Researcher: The target is a bacterial PTS EIIB type-4 domain-containing protein.

Target sequence: MFKLLRLDERLIHGQVAFAWTNSLSADCILVANDGVAKDKLRATSLKLAAPAEVKFVVKSVEDAIKALNGHKTDKYKLFILVDNTKDALALVSAVEEVDHVNLGNMKVKEGTKTWTPSVSVTAEDVENIKGMIEHGAEVECRAVPTDKKVMAETLL

Starting minibinder: QSSSKRIKENIKELIEMAKDASPEQIREFERYLKEILRDAKGNEGKKELKEALEKLIEFLERIRRKNQ

Modelled complex:
């Protein structure tokens, strides 16, 4: 059962990952990231930061899509993490059940516009976010689960 | 109960991977561990994780010194 797709440029950090896992009652974390999927050291390092009682899986974006569409994740309360808007759009576009996107941590960089204290976006990010909304996904900004949702569609 | 066992298994795996890692991978790995440790400081419920991270960081520093 899909619970949430969170975009976090740091993937797993601090108490934020624990807070979201507990809020969602998640029993499986899926990191969908091509770079991490081919780097065992980085993948194992992220696993060390994840909640110990939760199943932790890393897949390439393509393999994550295959697993979701193949119903191999249906038995889990699934929390999905990505680190960029292109990969978030790929999941939303290819997997119908991926219909709720949290923009959690997107850092200030050259060419970004700040939408919330934790979310700054480039022009490319805006186009990808529009694409997710056009696919029927709810796209919202919160750093932690107790924050008030700020809907991305109101910030475009 | 099982969180201590998972931490031990992960640390063992990371130590074995670090023995074959490039100097650049070790520096990136050390940076990651220090970030996780910084985020864990001030949280009493993460004492076991903090201790494991400190030991692993010390291990990586020894590997870096041997490679100089």
């Amino acid at each position: 059962m899909f619970k949430l797709l969170r975009l976090d440029e740091r993937l797993i950090h601090g108490q934020v990952a624990f807070a979201w896992t507990n809020s969602l009652s998640a029993d499986c974390i899926l990191v969908a990231n091509d770079g991490v999927a081919k780097d065992k050291l980085r993948a194992t390092s992220l696993k060390l930061a994840a909640p110990a009682e939760v199943k932790f899986v890393v897949k390439s974006v393509e393999d994550a899509i295959k697993a979701l569409n193949g119903h191999k994740t249906d038995k889990y309360k699934l929390f999905i993490l990505v680190d960029n808007t292109k990969d978030a759009l790929a999941l939303v576009s290819a997997v119908e059940e991926v219909d709720h996107v949290n923009l959690g941590n997107m850092k200030v960089k050259e060419g970004t516009k700040t939408w919330t204290p934790s979310v700054s976006v480039t022009a490319e990010d805006v186009e990808n976010i529009k694409g997710m909304i056009e696919h029927g996904a709810e796209v919202e900004c919160r750093a932690v689960p107790t924050d008030k949702k700020v809907m991305a569609e109101t910030l475009l | 109960q099982s969180s201590s066992k998972r931490i031990k298994e992960n640390i063992k795996e990371l130590i074995e991977m670090a023995k074959d890692a490039s100097p650049e991978q070790i520096r990136e790995f050390e940076r990651y561990l220090k970030e996780i440790l910084r985020d864990a400081k001030g949280n009493e419920g993460k004492k076991e994780l903090k201790e494991a991270l400190e030991k692993l960081i010390e291990f990586l520093e020894r590997i870096r010194r041997k490679n100089q």

Every structure and binding outcome here is computed, not measured.

The first trial makes N10D and I36F. Binder Asn10, in helix 1, lies against target Lys47 and Leu48, while Ile36, in helix 2, meets target Ala49. Describe the predicted binding consequence.

Modeller: Improvement. Asp10 forms a salt bridge with Lys47, and Phe36 reaches Leu48 as well as Ala49. Charge pairing and extra hydrophobic coverage could each help, though neighbouring contacts also shift. This design becomes the parent for further substitutions.

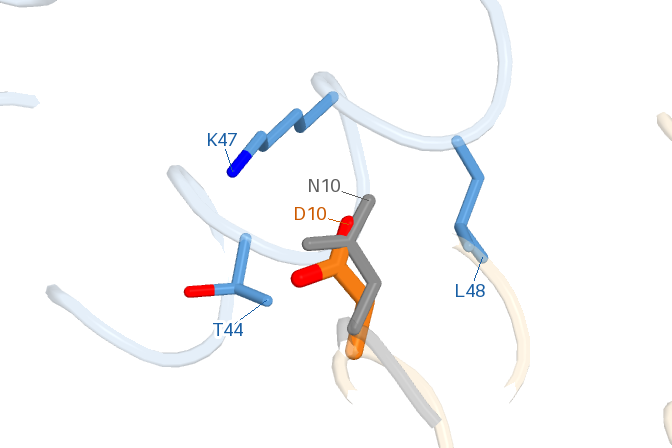
N10D beside target Thr44, Lys47 and Leu48, with the old side chain gray, the new one orange and target residues blue. These views use one predicted model apiece and draw its polar contacts as dashes; the text follows the consensus of the predictions, so the two can differ.

Researcher: Next come D10Y and L14D. Asp10 holds that salt bridge, and binder Leu14 rests on target Leu41, Thr44, Ser45 and Leu48. What happens to binding?

Modeller: It is predicted to deteriorate sharply, so the parent stays. No reliable bound arrangement emerges. Losing a charge pair and pushing a carboxylate into a hydrophobic patch are both plausible causes.

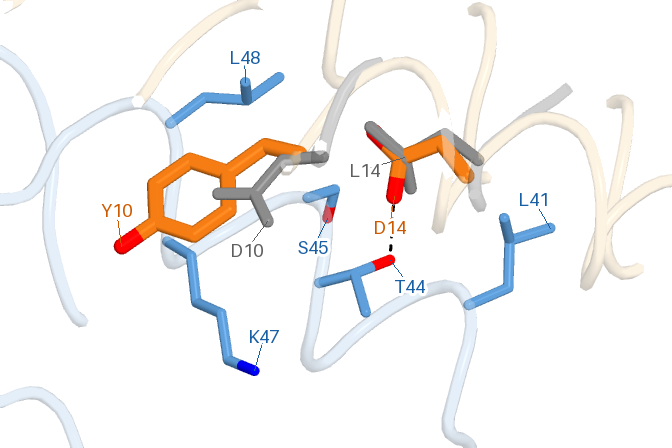
L14D and D10Y near target Leu41, Lys47 and Leu48.

Researcher: Take S3V with Y32E. Binder Ser3 touches target Ala52, and Tyr32 covers target Ser45 and Leu46 while hydrogen-bonding to the Ile12 backbone. Does this variant bind more tightly?

Modeller: No, predicted binding is far weaker, and both are dropped. The binder's placement becomes uncertain. Replacing a ring with a charge beside Leu46 looks costly, but Val3 may contribute.

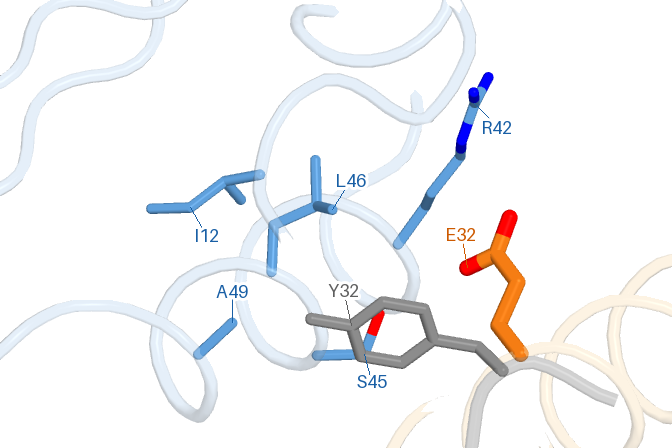
Y32E with target Ile12, Ser45 and Leu46.

Researcher: Would F29Y with E35W be a step backward? In binder helix 2, Phe29 sits against target Leu41 and Ser45, and Glu35 pairs with target Arg10.

Modeller: Yes, a large one in the predictions, and the parent stands. There is no dependable complex to inspect. Tryptophan cannot keep the salt bridge, and tyrosine's hydroxyl may fit poorly near Leu41.

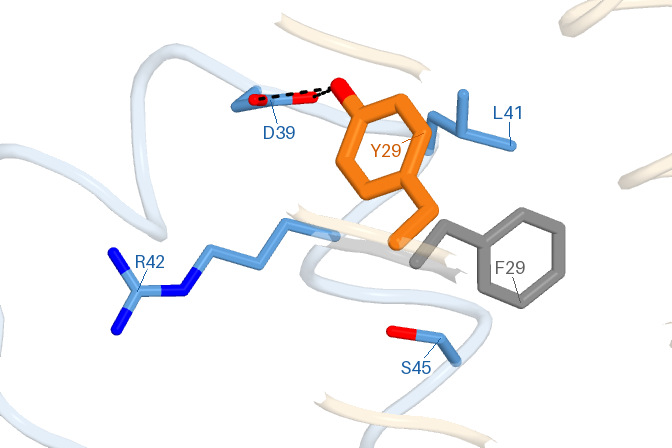
F29Y next to target Leu41 and Ser45.

Researcher: How should Q25E with Y32F rank? Binder Gln25 hydrogen-bonds to target Asp39, and Tyr32 still touches target Ile12, Ser45 and Leu46.

Modeller: Far below the parent in predicted binding, so the pair is discarded. Glu25 puts a negative charge beside the negative Asp39. Phe32 keeps Ser45 and Leu46 but loses the bond to Ile12. Either repulsion or that lost bond could be responsible.

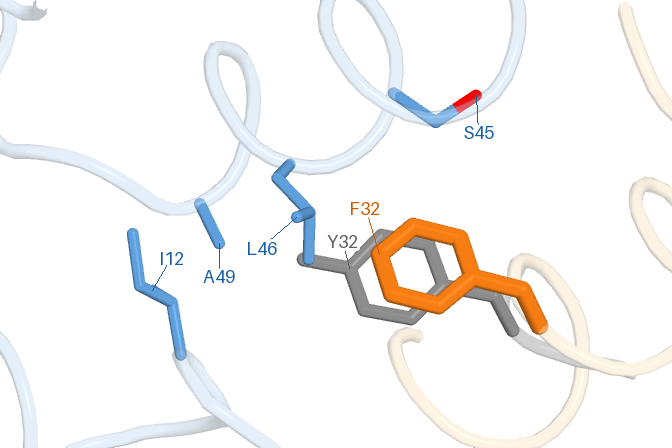
Y32F alongside target Ile12, Ser45 and Leu46.

Researcher: Now E35R and D39N. Binder Glu35 bridges to target Arg10, which binder Asp39 only grazes. What is the predicted consequence?

Modeller: Decline. Arg35 sits near the positive target residues Arg10 and Lys107, while Asn39 remains marginal. Turning attraction into repulsion is a likely reason, although binder Glu13 also loses a salt bridge to target Lys40. The parent is retained.

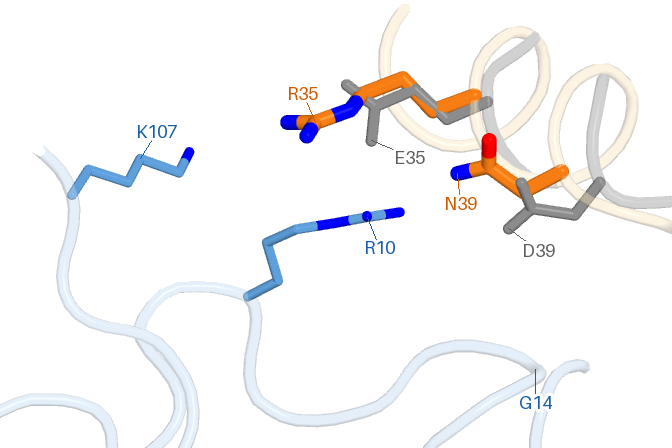
E35R and D39N near target Arg10 and Lys107.

Researcher: What happens with M17L and N43W? Binder Met17, in helix 1, contacts target Lys40, Leu41 and Thr44. Asn43, in a binder loop, brushes target Gln15.

Modeller: Binding is predicted to improve, and both enter the parent. Leu17 keeps Lys40 and Leu41, and Trp43 finds no lasting partner on the target. Leucine is less flexible than methionine and suits a helix, but the contacts themselves do not explain the gain.

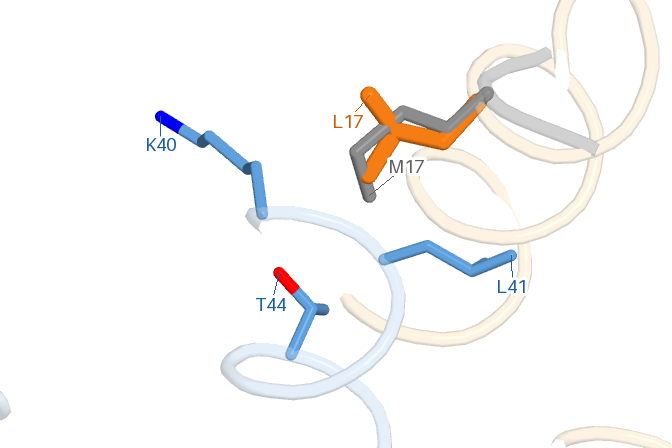
M17L against target Lys40, Leu41 and Thr44.

Researcher: The next trial combines Y32F, D39E and L53I. In this parent, Tyr32 lies on target Ser45 and Leu46 and bonds to the Ile12 and Ser45 backbones. Binder Asp39 pairs with target Arg10 and touches Gly14. Leu53, in helix 3, skims target Leu48. Is binding tighter?

Modeller: Yes, it is predicted to be tighter, and all three are carried forward. Phe32 gives up the hydrogen bonds but adds Ala49, Glu39 keeps the Arg10 bridge, and Ile53 stays peripheral. Binder Ile11 also gains contact with Leu48. Credit cannot be divided, but the hydroxyl seems dispensable here, which points to Q25E as the earlier problem.

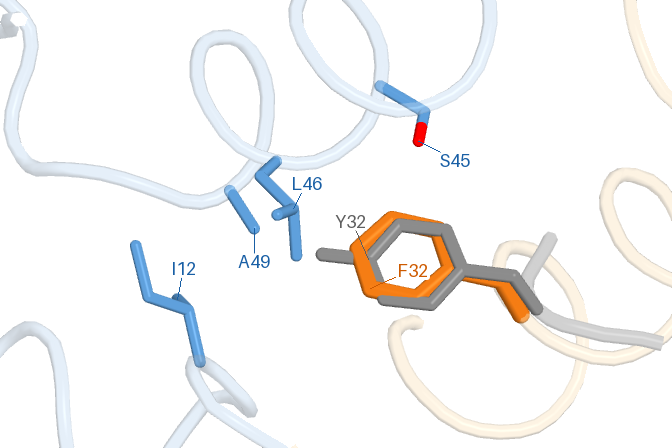
Y32F among target Ser45, Leu46 and Ala49.

Researcher: Would L14A, F32L and L33Q together be a step backward? Binder Leu14 covers target Thr44, Ser45 and Leu48, Phe32 covers Ser45, Leu46 and Ala49, and Leu33 just reaches Leu48.

Modeller: Yes, predicted binding worsens greatly, and none is kept. Ala14 and Leu32 make only glancing contact. Gln33 gains a hydrogen bond to Ser45, which apparently cannot make up for the lost packing along this target helix.

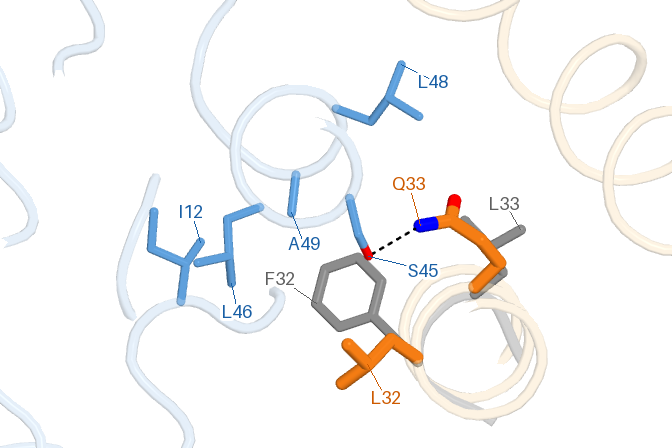
F32L and L33Q facing target Ser45, Leu46, Leu48 and Ala49.

Researcher: Where does R6W with E39P rank? Binder Arg6 lies along target Lys47 and Ala52, close to the lysine's like charge, and hydrogen-bonds to the Ala52 and Val54 backbones. Glu39 pairs with target Arg10.

Modeller: Far below the parent by prediction, so both are set aside. Trp6 hardly reaches Ala52, and Pro39 has no consistent contact. Two polar anchors disappear together, and proline may also distort the end of helix 2.

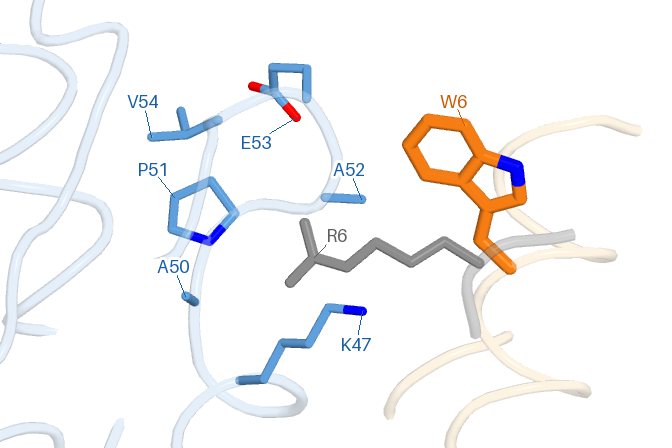
R6W by target Lys47, Ala52 and Val54.

Researcher: Consider I7F and F36M. Binder Ile7 grazes target Leu48, and Phe36 now rests on target Gly14 and Ala49. What change in binding is expected?

Modeller: None, essentially. Phe7 settles onto Leu48, and Met36 touches Leu48 and Ala49, while binder Leu14 loses Leu48. The hydrophobic contact seems to be redistributed without a net benefit. The parent continues.

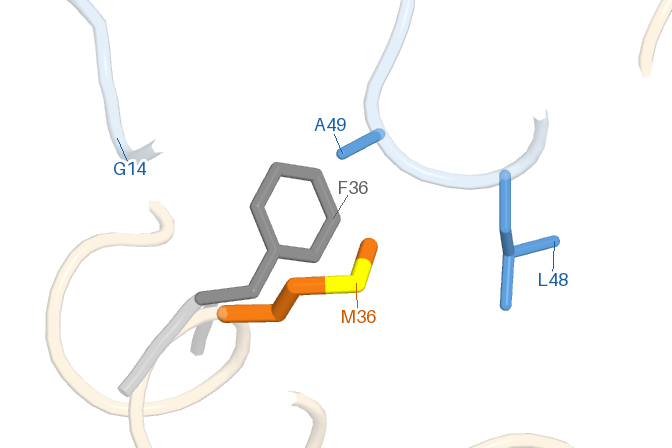
F36M with target Gly14, Leu48 and Ala49.

Researcher: What happens when F29Y accompanies E35M? Binder Phe29 still meets target Leu41 and Ser45, and Glu35 still bridges to target Arg10.

Modeller: Predicted binding deteriorates severely, with no trustworthy placement, so the parent holds. Both trials containing Tyr29 also remove the Glu35 charge, so the hydroxyl cannot be blamed on its own.

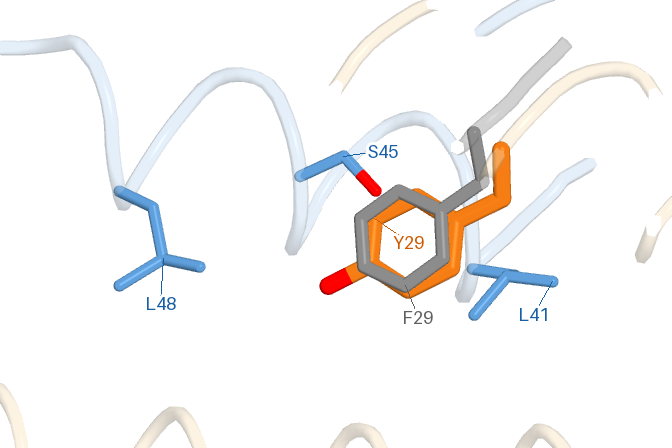
F29Y near target Leu41, Ser45 and Leu48.

Researcher: Here is L17I alone. Binder Leu17 leans on target Lys40 and Leu41. Does the variant bind more tightly?

Modeller: No, it is predicted to bind far more weakly and is not kept. Ile17 touches the same residues, so the contacts offer no explanation. Isoleucine branches nearer the backbone than leucine or methionine, which may disturb the helix or its fit.

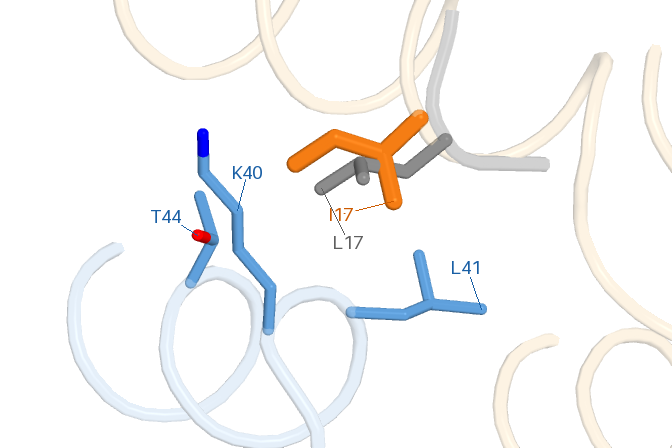
L17I beside target Lys40 and Leu41.

Researcher: Would A40V be a step backward? Binder Ala40, in the loop after helix 2, makes faint contact with target Gly14.

Modeller: No, a predicted step forward, and it joins the parent. Val40 sits properly against Gly14. Glycine has no side chain, so a slightly larger hydrophobic group probably fills the space beside that target loop.

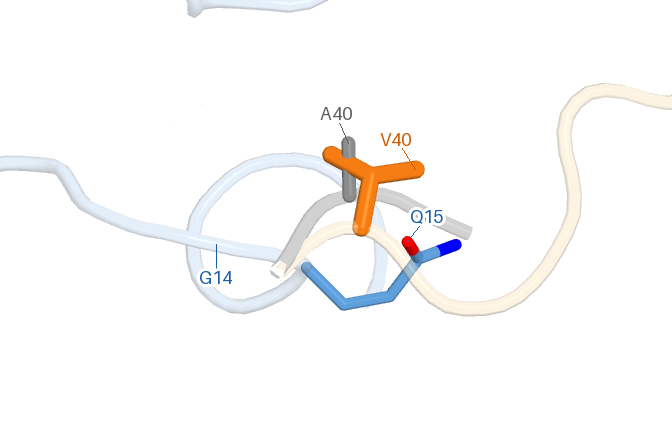
A40V next to target Gly14 and Gln15.

Researcher: How does the combination of R6K, L14I and E35G rank? Binder Arg6 bonds to the backbone of target Lys47, Pro51, Ala52 and Val54. Leu14 covers target Thr44, Ser45 and Leu48, and Glu35 pairs with target Arg10.

Modeller: Far below the parent in predicted binding, and it is dropped. Of those backbone bonds, Lys6 keeps only the one to Lys47. Ile14 loses Ser45, Gly35 loses the salt bridge, and binder Glu13 parts from target Lys40. Any could matter, but positive charge alone does not seem to reproduce arginine's spread of hydrogen bonds.

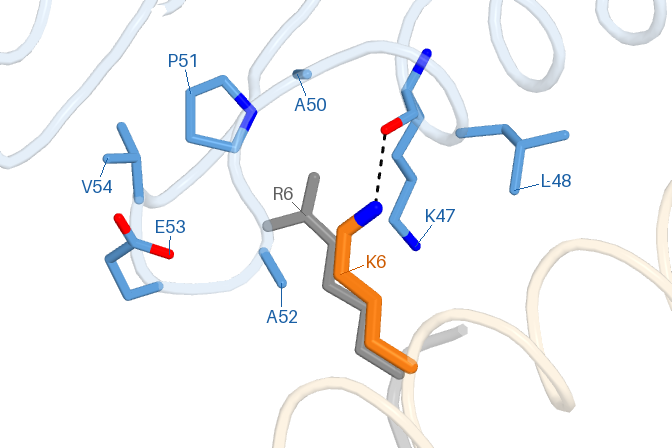
R6K with target Lys47, Pro51, Ala52 and Val54.

Researcher: Take D10E, E39Q and L56E. Binder Asp10 touches target Thr44 and bridges to Lys47, Glu39 pairs with target Arg10, and Leu56 skims target Leu48. Briefly, what is the predicted consequence?

Modeller: Steep decline. The binding arrangement is unresolved, and the parent stays. Glu10 may be too long, Gln39 lacks the charge for Arg10, and Glu56 may upset the binder's own packing. The trial cannot separate these possibilities.

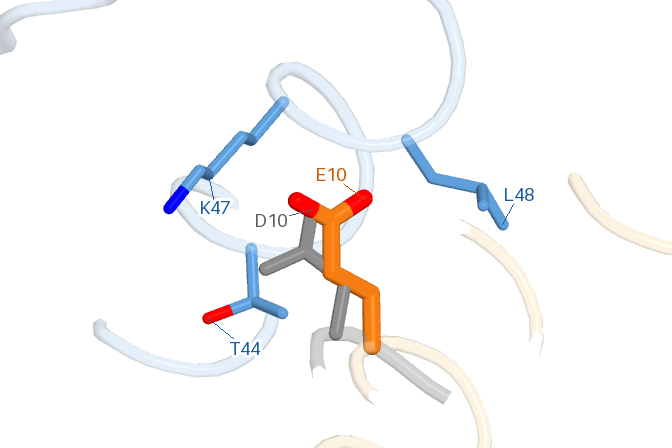
D10E near target Thr44, Lys47 and Leu48.

Researcher: What happens with L14I and L17F? Binder Leu14 rests on target Thr44, Ser45 and Leu48, and Leu17 on target Lys40 and Leu41.

Modeller: Binding is expected to deteriorate greatly, so neither is adopted. Ile14 again loses Ser45. Phe17 adds Thr44, but binder Glu13 loses its bridge to Lys40. Side-chain shape probably matters here as well as hydrophobicity.

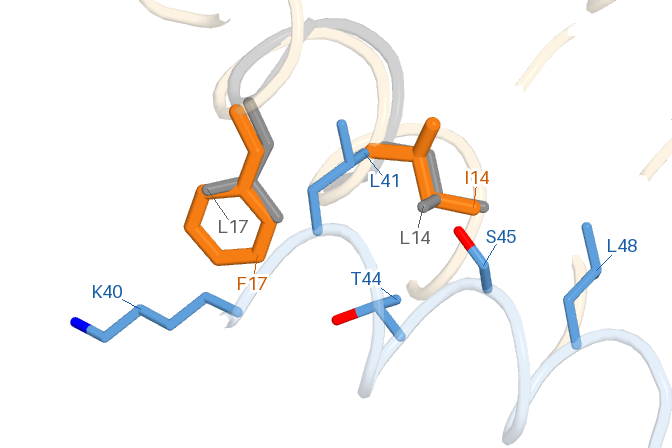
L14I and L17F along target Lys40, Leu41, Thr44, Ser45 and Leu48.

Researcher: Which design is best overall?

Modeller: The parent carrying N10D, M17L, Y32F, I36F, D39E, A40V, N43W and L53I. It has a confidently modelled interface and is predicted to bind far better than the starting design.

Final sequence: QSSSKRIKEDIKELIELAKDASPEQIREFERFLKEFLREVKGWEGKKELKEAIEKLIEFLERIRRKNQ

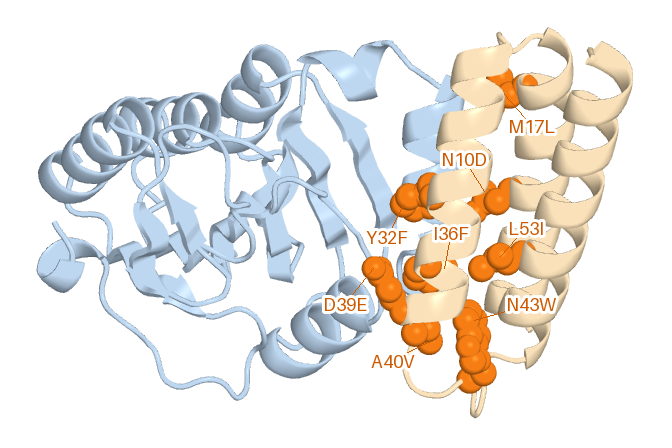
The whole final complex, with the target pale blue, the binder pale orange and side chains that differ from the start as orange spheres.

Researcher: What does this target want from a binder?

Modeller: The predictions favor well-fitted hydrophobic cover over the target helix running from Lys40 to Ala49. The binder supplies it with leucines at 14 and 17 and phenylalanines at 29, 32 and 36, although methionine at 36 is tolerated alongside Phe7. Val40 extends the cover to target Gly14.

Around that patch, they favor acids facing the target's positive residues: binder Asp10 for Lys47, Glu13 for Lys40, and Glu35 and Glu39 for Arg10. Binder Arg6 ties down the backbone of the target loop around Ala52.

They disfavor isoleucine at binder position 17. With less certainty, because the substitutions came in groups, they also argue against shrinking or charging positions 14 and 32, isoleucine at 14, replacing Arg6 or Glu35, and placing an acid opposite target Asp39.